The target is RPB7, a subunit of DNA-directed RNA polymerase II from Bilateria.

Target sequence: MFYHISLEHEILLHPRYFGPMLSDTVRQMLFTEVEGTCTGKYGFVIAVTTIDDIGSGMVQPGRGFVLYPIKYKAIVFRPFKGEVLDAIVSQVNKIGLFCEIGPMQCFISRHVSRATGLGSRLFFLVF

Starting minibinder: GKRIPVVFFYDEGDEDAEVMIDSIVDGNTVDAKVYVDDGDDESEFNLHVEKNGDSDDYTVTFENLSDIEINPDIVELSVEVLKVILQ

Here is the predicted structure of the unmutated complex.
Amino acid sequence: MFYHISLEHEILLHPRYFGPMLSDTVRQMLFTEVEGTCTGKYGFVIAVTTIDDIGSGMVQPGRGFVLYPIKYKAIVFRPFKGEVLDAIVSQVNKIGLFCEIGPMQCFISRHVSRATGLGSRLFFLVF
Amino acid sequence: GKRIPVVFFYDEGDEDAEVMIDSIVDGNTVDAKVYVDDGDDESEFNLHVEKNGDSDDYTVTFENLSDIEINPDIVELSVEVLKVILQ
């Protein structure tokens, strides 16, 4: 399902971006680096909703990069086995079908899925 | 390139897993980081798949990013999914 959860991410800031716009730069890097990515066990980040904390920068050995720990909240998507989801079929081929669940694609192998549809556009899927 | 997130479940014999693919398509190539959660362990690997010409000829590069062995059937199914993405 879709979940609204708290997450953490570290931004590595190049020294060229030090200055009065540092906070804006870090915020933009966060959005660019996390939205649309997979966070492992938490699933796919759909959208950042809030930035809760931009921590103190930690100067890294070497070239003077600074590491900023960020605490933020996001809407994530992670389906679990046994969930029933509304989906739109996007492609059918020899190994299974691809469908869209909101902004995300799911693959369902030929012999695992059960789908019930109204026409060709909306199905209930059981993982 | 175009980012395409994919999820699927693997359920074969005594093994099941949720597989999450974070892929980026650029022309005839896709680069993907694949996350596997089998309930007990979390693992990850990289795949690079390149379509060679107009035929079903692909070059596949695999890199295990984890300390544990990845189920080769999961790797194979992930590759097949990425091949479909490249079609």

All structures and outcomes described here are computed predictions, with no affinity measurements behind them.

## Variant 1: V84F

V84F, in the binder's helix, left predicted affinity essentially unchanged. Phenylalanine met the same target residues as valine had: N93, I95 and F98. The binder shifted, and its first strand gained contacts with target C106, F107 and S109, but to no net benefit. The starting design remained the current lead.

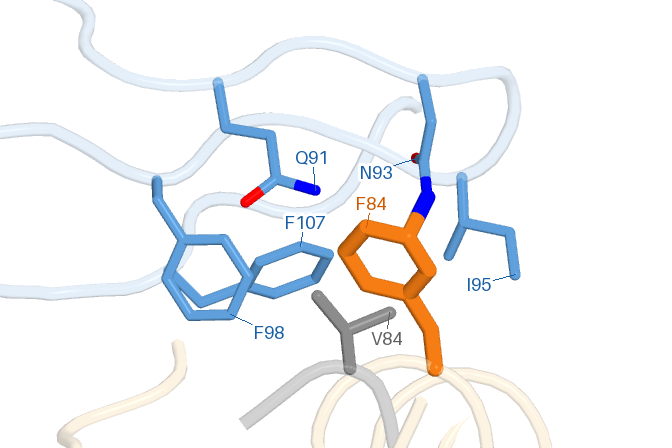
V84F near target N93, I95 and F98, with the old side chain in gray, the new one in orange and target residues in blue. The close-ups each come from a single predicted structure, whose polar contacts are dashed; some don't hold up in repeat predictions, and the text doesn't count them.

## Variant 2: Y35N/E80M

Y35N/E80M was predicted to weaken binding and was set aside. Binder Y35, in strand 3, had rested against target C38 and G40, whereas E80, in the helix, only grazed target I95. The variant could not be placed reliably, so its contacts were unknown. Losing the ring was a plausible cost, though the pair did not isolate it.

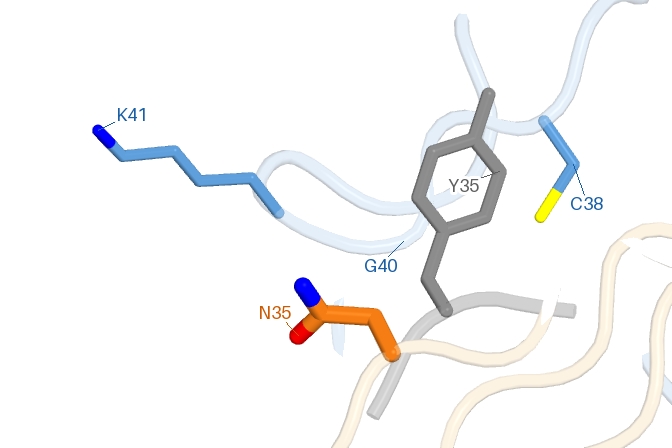
Y35N beside target C38, G40 and K41.

## Variant 3: Y35M

Y35M alone also scored below the current lead, again with an uncertain binding mode. Glycine has no side chain, so target G40 offers backbone against which a flat ring can lie. That both polar asparagine and flexible, nonpolar methionine fared poorly suggested that tyrosine's shape mattered.

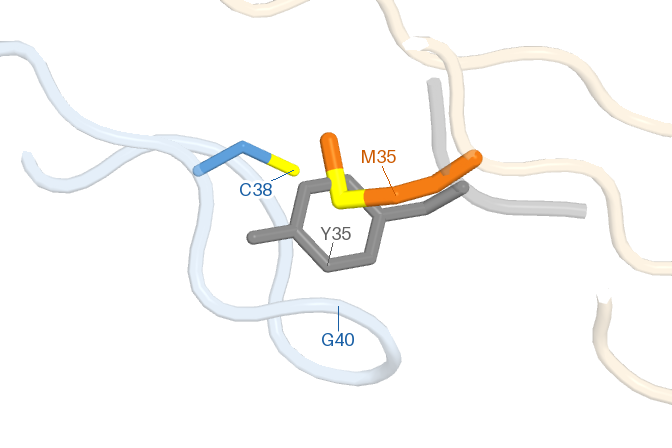
Y35M beside target C38 and G40.

## Variant 4: R3E/I4V

With R3E/I4V in strand 1, predicted affinity was lower. Binder R3 had lain against target G36, and I4 had only brushed target Q105. Reversing the charge near target E35 may have been unfavorable, but without a dependable model of the complex, this could not be separated from shortening I4.

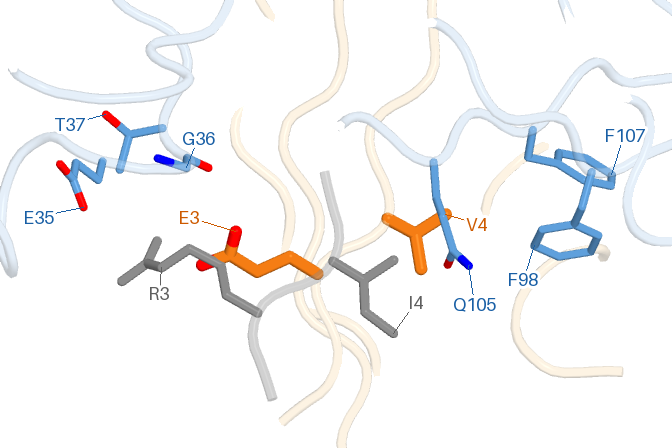
R3E/I4V with target E35, G36, Q105 and F107.

## Variant 5: P5T

P5T underperformed in silico and yielded no trustworthy placement. In strand 1, the binder's proline had nestled against target F44 and M104 while its backbone hydrogen-bonded to that of target Q105. Threonine retains the carbonyl needed for this bond, so the loss more likely involved proline's nonpolar ring or its restraint on the backbone.

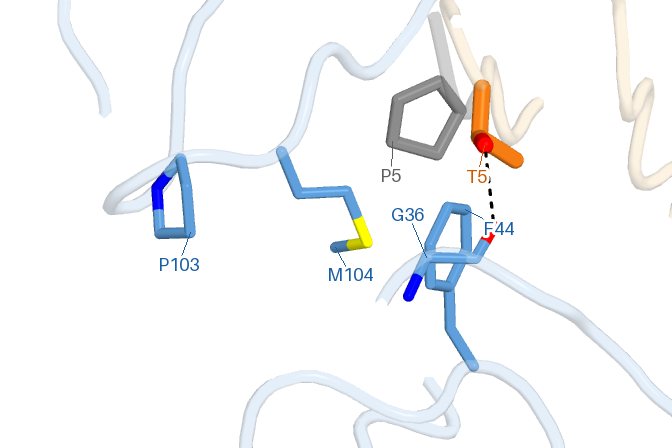
P5T beside target F44, P103 and M104.

## Variant 6: P5T/D22E

P5T/D22E likewise scored below the current lead. Binder D22, in strand 2, had hydrogen-bonded to the backbone of target C38, and glutamate carries the same acidic group one carbon farther out. No clear binding mode emerged, and since P5T was unfavorable alone, the effect of D22E stayed unresolved.

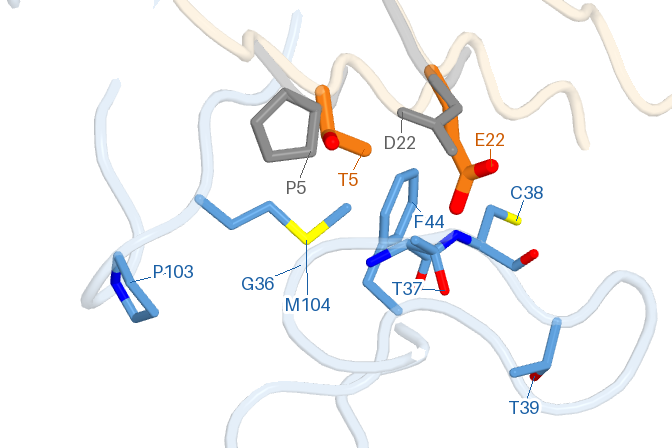
P5T/D22E, overlaid on the earlier design's pose, with target C38, F44 and M104.

## Variant 7: R3E/P5K

The modelled interface deteriorated with R3E/P5K. The pair altered the binder residue facing target G36 and replaced the proline against target F44 and M104 with a long, charged side chain. Lysine would be expected to suit that nonpolar patch poorly, but the placement was too uncertain to show it.

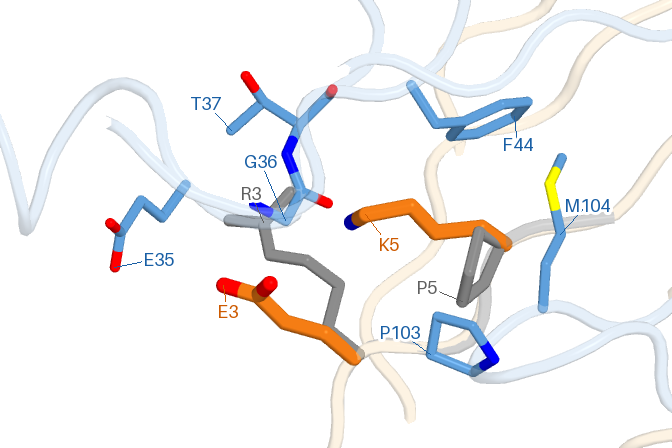
R3E/P5K, overlaid on the earlier design's pose, with target E35, G36, F44 and M104.

## Variant 8: R3M/I21V

R3M/I21V was predicted to weaken binding, and its position on the target was poorly defined. Methionine kept much of the length of binder R3, which had contacted target G36, but dropped the charge. I21, in binder strand 2, had made only marginal contact with target F44. Either substitution could have been responsible.

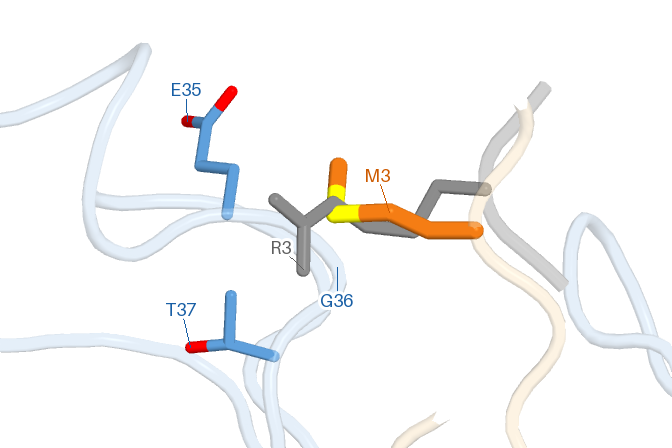
R3M beside target E35, G36 and T37.

## Variant 9: R3A/F9L

Predicted affinity fell with R3A/F9L. Binder F9, in strand 1, had fitted among target P79, F80, K81 and F127, where a smaller, nonaromatic leucine might leave a gap. Alanine also removed most of the side chain beside target G36. With no reliable complex, the two effects remained entangled.

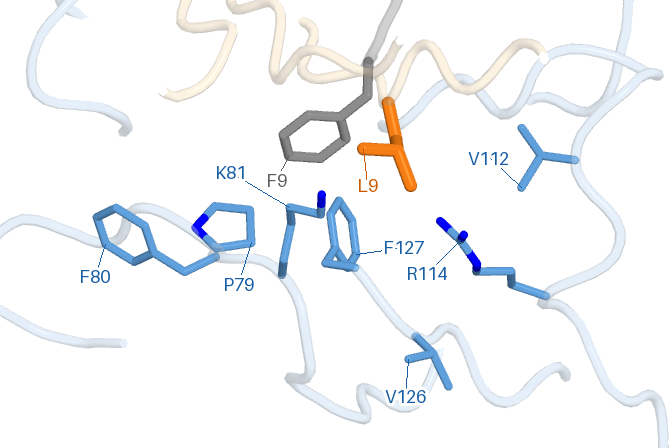
F9L among target P79, F80, K81 and F127.

## Variant 10: P5Q/D11N

P5Q/D11N underperformed in silico and gave no settled binding mode. Glutamine put a polar group where proline had met target F44 and M104. Asparagine removed the charge with which binder D11, in strand 1, had formed a salt bridge to target K81. Both were plausible liabilities, but neither was isolated.

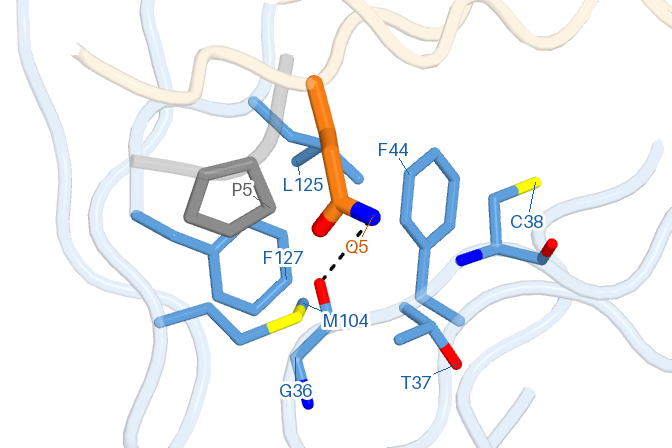
P5Q near target G36, F44 and M104.

## Variant 11: P5L

P5L scored below the current lead, still the starting design, and could not be positioned with confidence. Leucine is nonpolar, so hydrophobicity alone evidently did not satisfy target F44 and M104. Together with the threonine, lysine and glutamine variants, this pointed to proline's compact shape or backbone rigidity as the useful property.

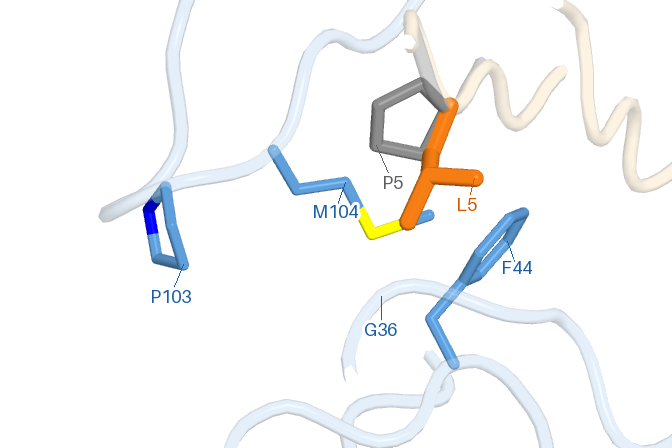
P5L, overlaid on the earlier design's pose, beside target F44, P103 and M104.

## Variant 12: V6I/K33W

V6I/K33W was predicted to strengthen binding greatly and became the current lead. In binder strand 1, isoleucine kept valine's contact with target F107. In strand 3, K33 had made no consistent contact, but tryptophan lay against target C38 and G40. Binder Y35 exchanged target C38 for K41, and binder M20 gained target G43.

A second broad ring over this glycine-rich loop was the likeliest source of the gain, although V6I could have contributed.

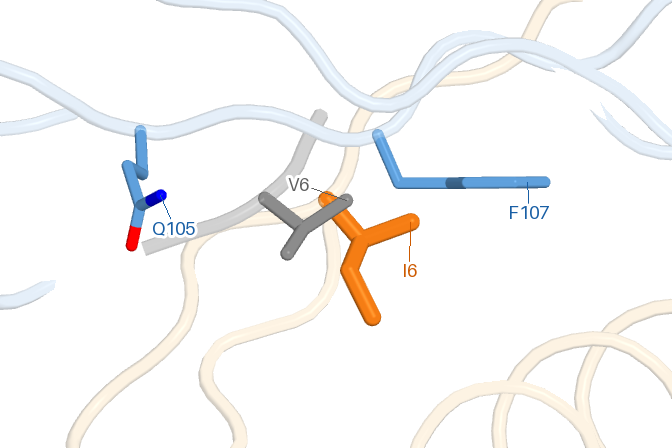
V6I beside target Q105 and F107.

## Variant 13: V81Y

With V81Y, predicted affinity was far lower, and the substitution was dropped. The valine, in the binder's helix, had sat against target F107. No credible placement was found for the variant, but a reasonable inference was that this site had too little room for a large ring with a polar hydroxyl.

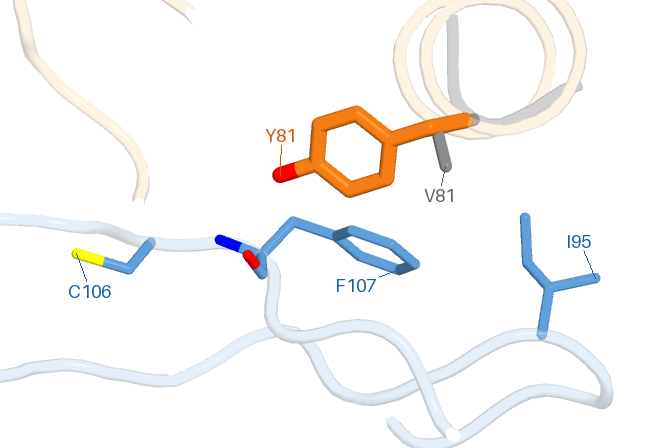
V81Y, overlaid on the earlier design's pose, near target I95, C106 and F107.

## Variant 14: D22Q/W33F

The modelled interface deteriorated with D22Q/W33F, which was not kept. Glutamine preserved the hydrogen bond to the backbone of target C38, though its other contact moved from C38 to target T37. Phenylalanine still touched C38 but no longer reached target G40. New hydrogen bonds from binder R3 to the backbone of target T32 and E35 did not compensate. The smaller ring may have covered too little of the loop, but a cost from D22Q could not be excluded.

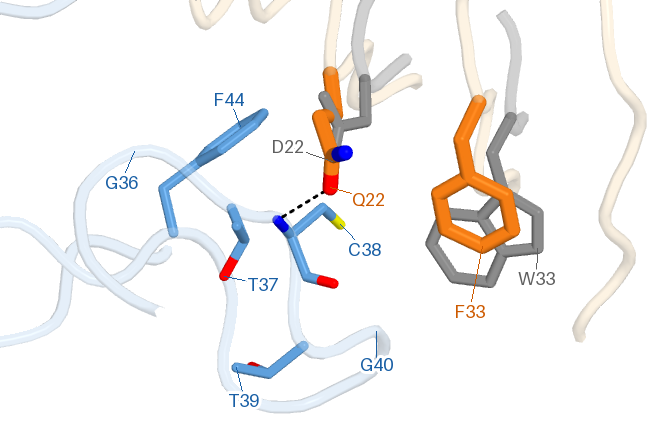
D22Q/W33F with target T37, C38 and G40.

## Variant 15: F8Y/E18L

F8Y/E18L outperformed the current lead in silico and replaced it. At binder position 8, in strand 1, phenylalanine had contacted target S109, whereas tyrosine lay against target F107. In strand 2, leucine traded glutamate's salt bridge with target R78 for nonpolar contact with the same residue. Binder V7 gained target M104 and C106 but lost F44, and binder M20 lost target R78.

Arginine has a hydrocarbon stem as well as a charged tip, which may explain why leucine suited it. The salt bridge was dispensable in this pairing, though neither substitution could be credited alone.

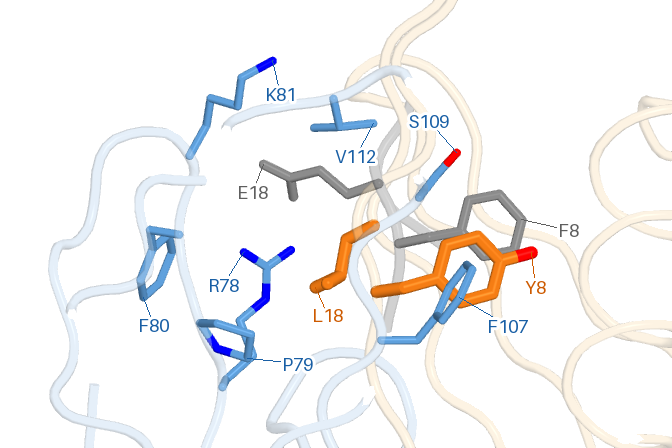
F8Y/E18L with target R78, P79, F107 and S109.

## Variant 16: E12D

E12D made no appreciable difference to predicted affinity, so the current lead stood. The glutamate, in binder strand 1, had only skimmed target H111, and the shorter aspartate made no lasting contact. That peripheral interaction apparently contributed little.

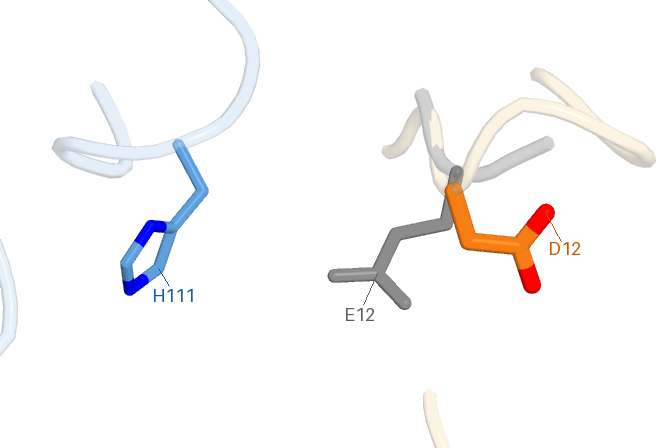
E12D near target H111.

## Variant 17: D14G

D14G was predicted to strengthen binding and was carried forward. Neither aspartate nor glycine touched the target consistently from this binder loop, so contacts did not explain the gain. Glycine might have eased the turn between strands 1 and 2, or relieved repulsion in an acidic stretch of the binder.

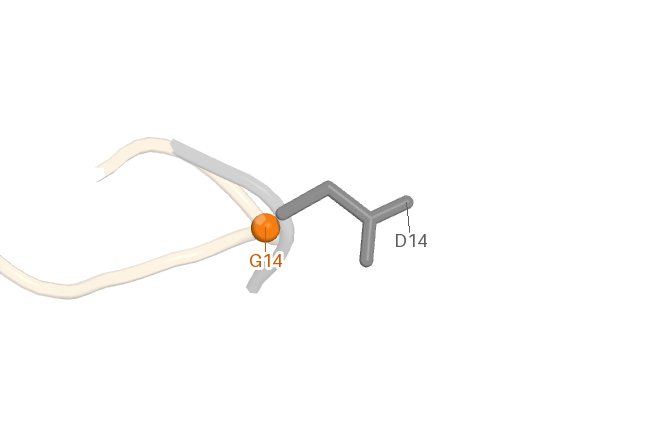
D14G, with no target residue close enough to be drawn.

## Variant 18: I21F/W33I

I21F/W33I scored far below the current lead and was discarded. Phenylalanine at binder position 21, like isoleucine before it, only grazed target F44. Isoleucine at position 33 lost tryptophan's contacts with target C38 and G40. Binder Y35 moved back from target K41 to C38, and binder D11 lost its salt bridge to target K81, while binder F9 gained target V126.

Lysine, phenylalanine and isoleucine at position 33 had all missed G40, which supported a role for tryptophan's broad ring, although every comparison included a second substitution.

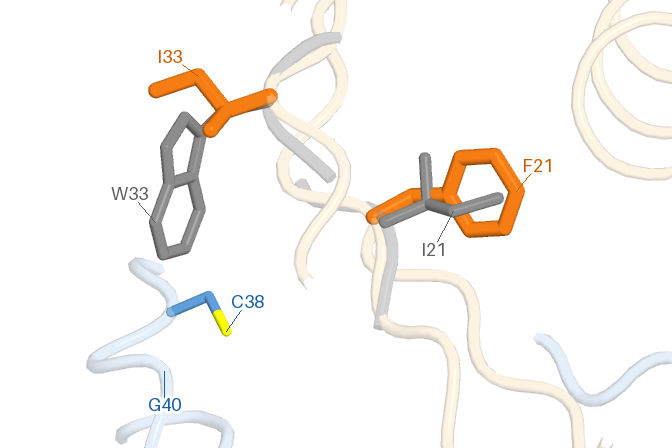
I21F/W33I with target C38 and G40.

## The final design

The best design was variant 17, carrying V6I/F8Y/D14G/E18L/K33W. Its predicted affinity was far higher than that of the starting design, and its interface was modelled with confidence.

Final sequence: GKRIPIVYFYDEGGEDALVMIDSIVDGNTVDAWVYVDDGDDESEFNLHVEKNGDSDDYTVTFENLSDIEINPDIVELSVEVLKVILQ

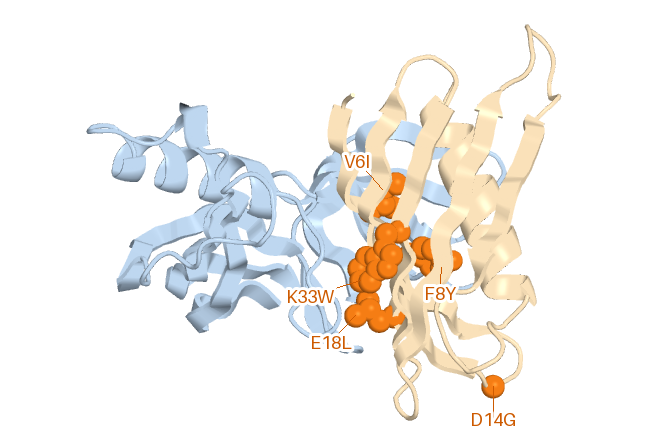
The final complex, with the target in pale blue, the binder in pale orange and side chains that differ from the start as orange spheres.

## What the predictions favor

The predictions favor a binder whose first strand pairs with the target backbone at Q105 and F107, here through P5 and V7. Along that strand, proline suited position 5, against target F44 and M104, and phenylalanine at position 9 occupied the site formed by target P79, F80, K81 and F127. I6 and Y8 belonged to favorable pairs.

Over the target loop around C38 and G40, the models favor broad aromatic rings, W33 and Y35, supported by binder M20 and a hydrogen bond from binder D22. The helix met target I95, F98 and F107 largely through nonpolar side chains, with valine preferred to tyrosine at position 81 and either valine or phenylalanine tolerated at 84.

The final model kept salt bridges from binder D11 and D16 to target K81 and from binder D37 to target R78, while position 18 accepted leucine. Away from the interface, glycine was favored over aspartate at position 14.

The predictions argue against replacing P5, giving up the rings at 33 and 35, or adding bulk at 81. They also suggest caution with R3, F9, D11, I21 and D22, although these were only ever changed in pairs.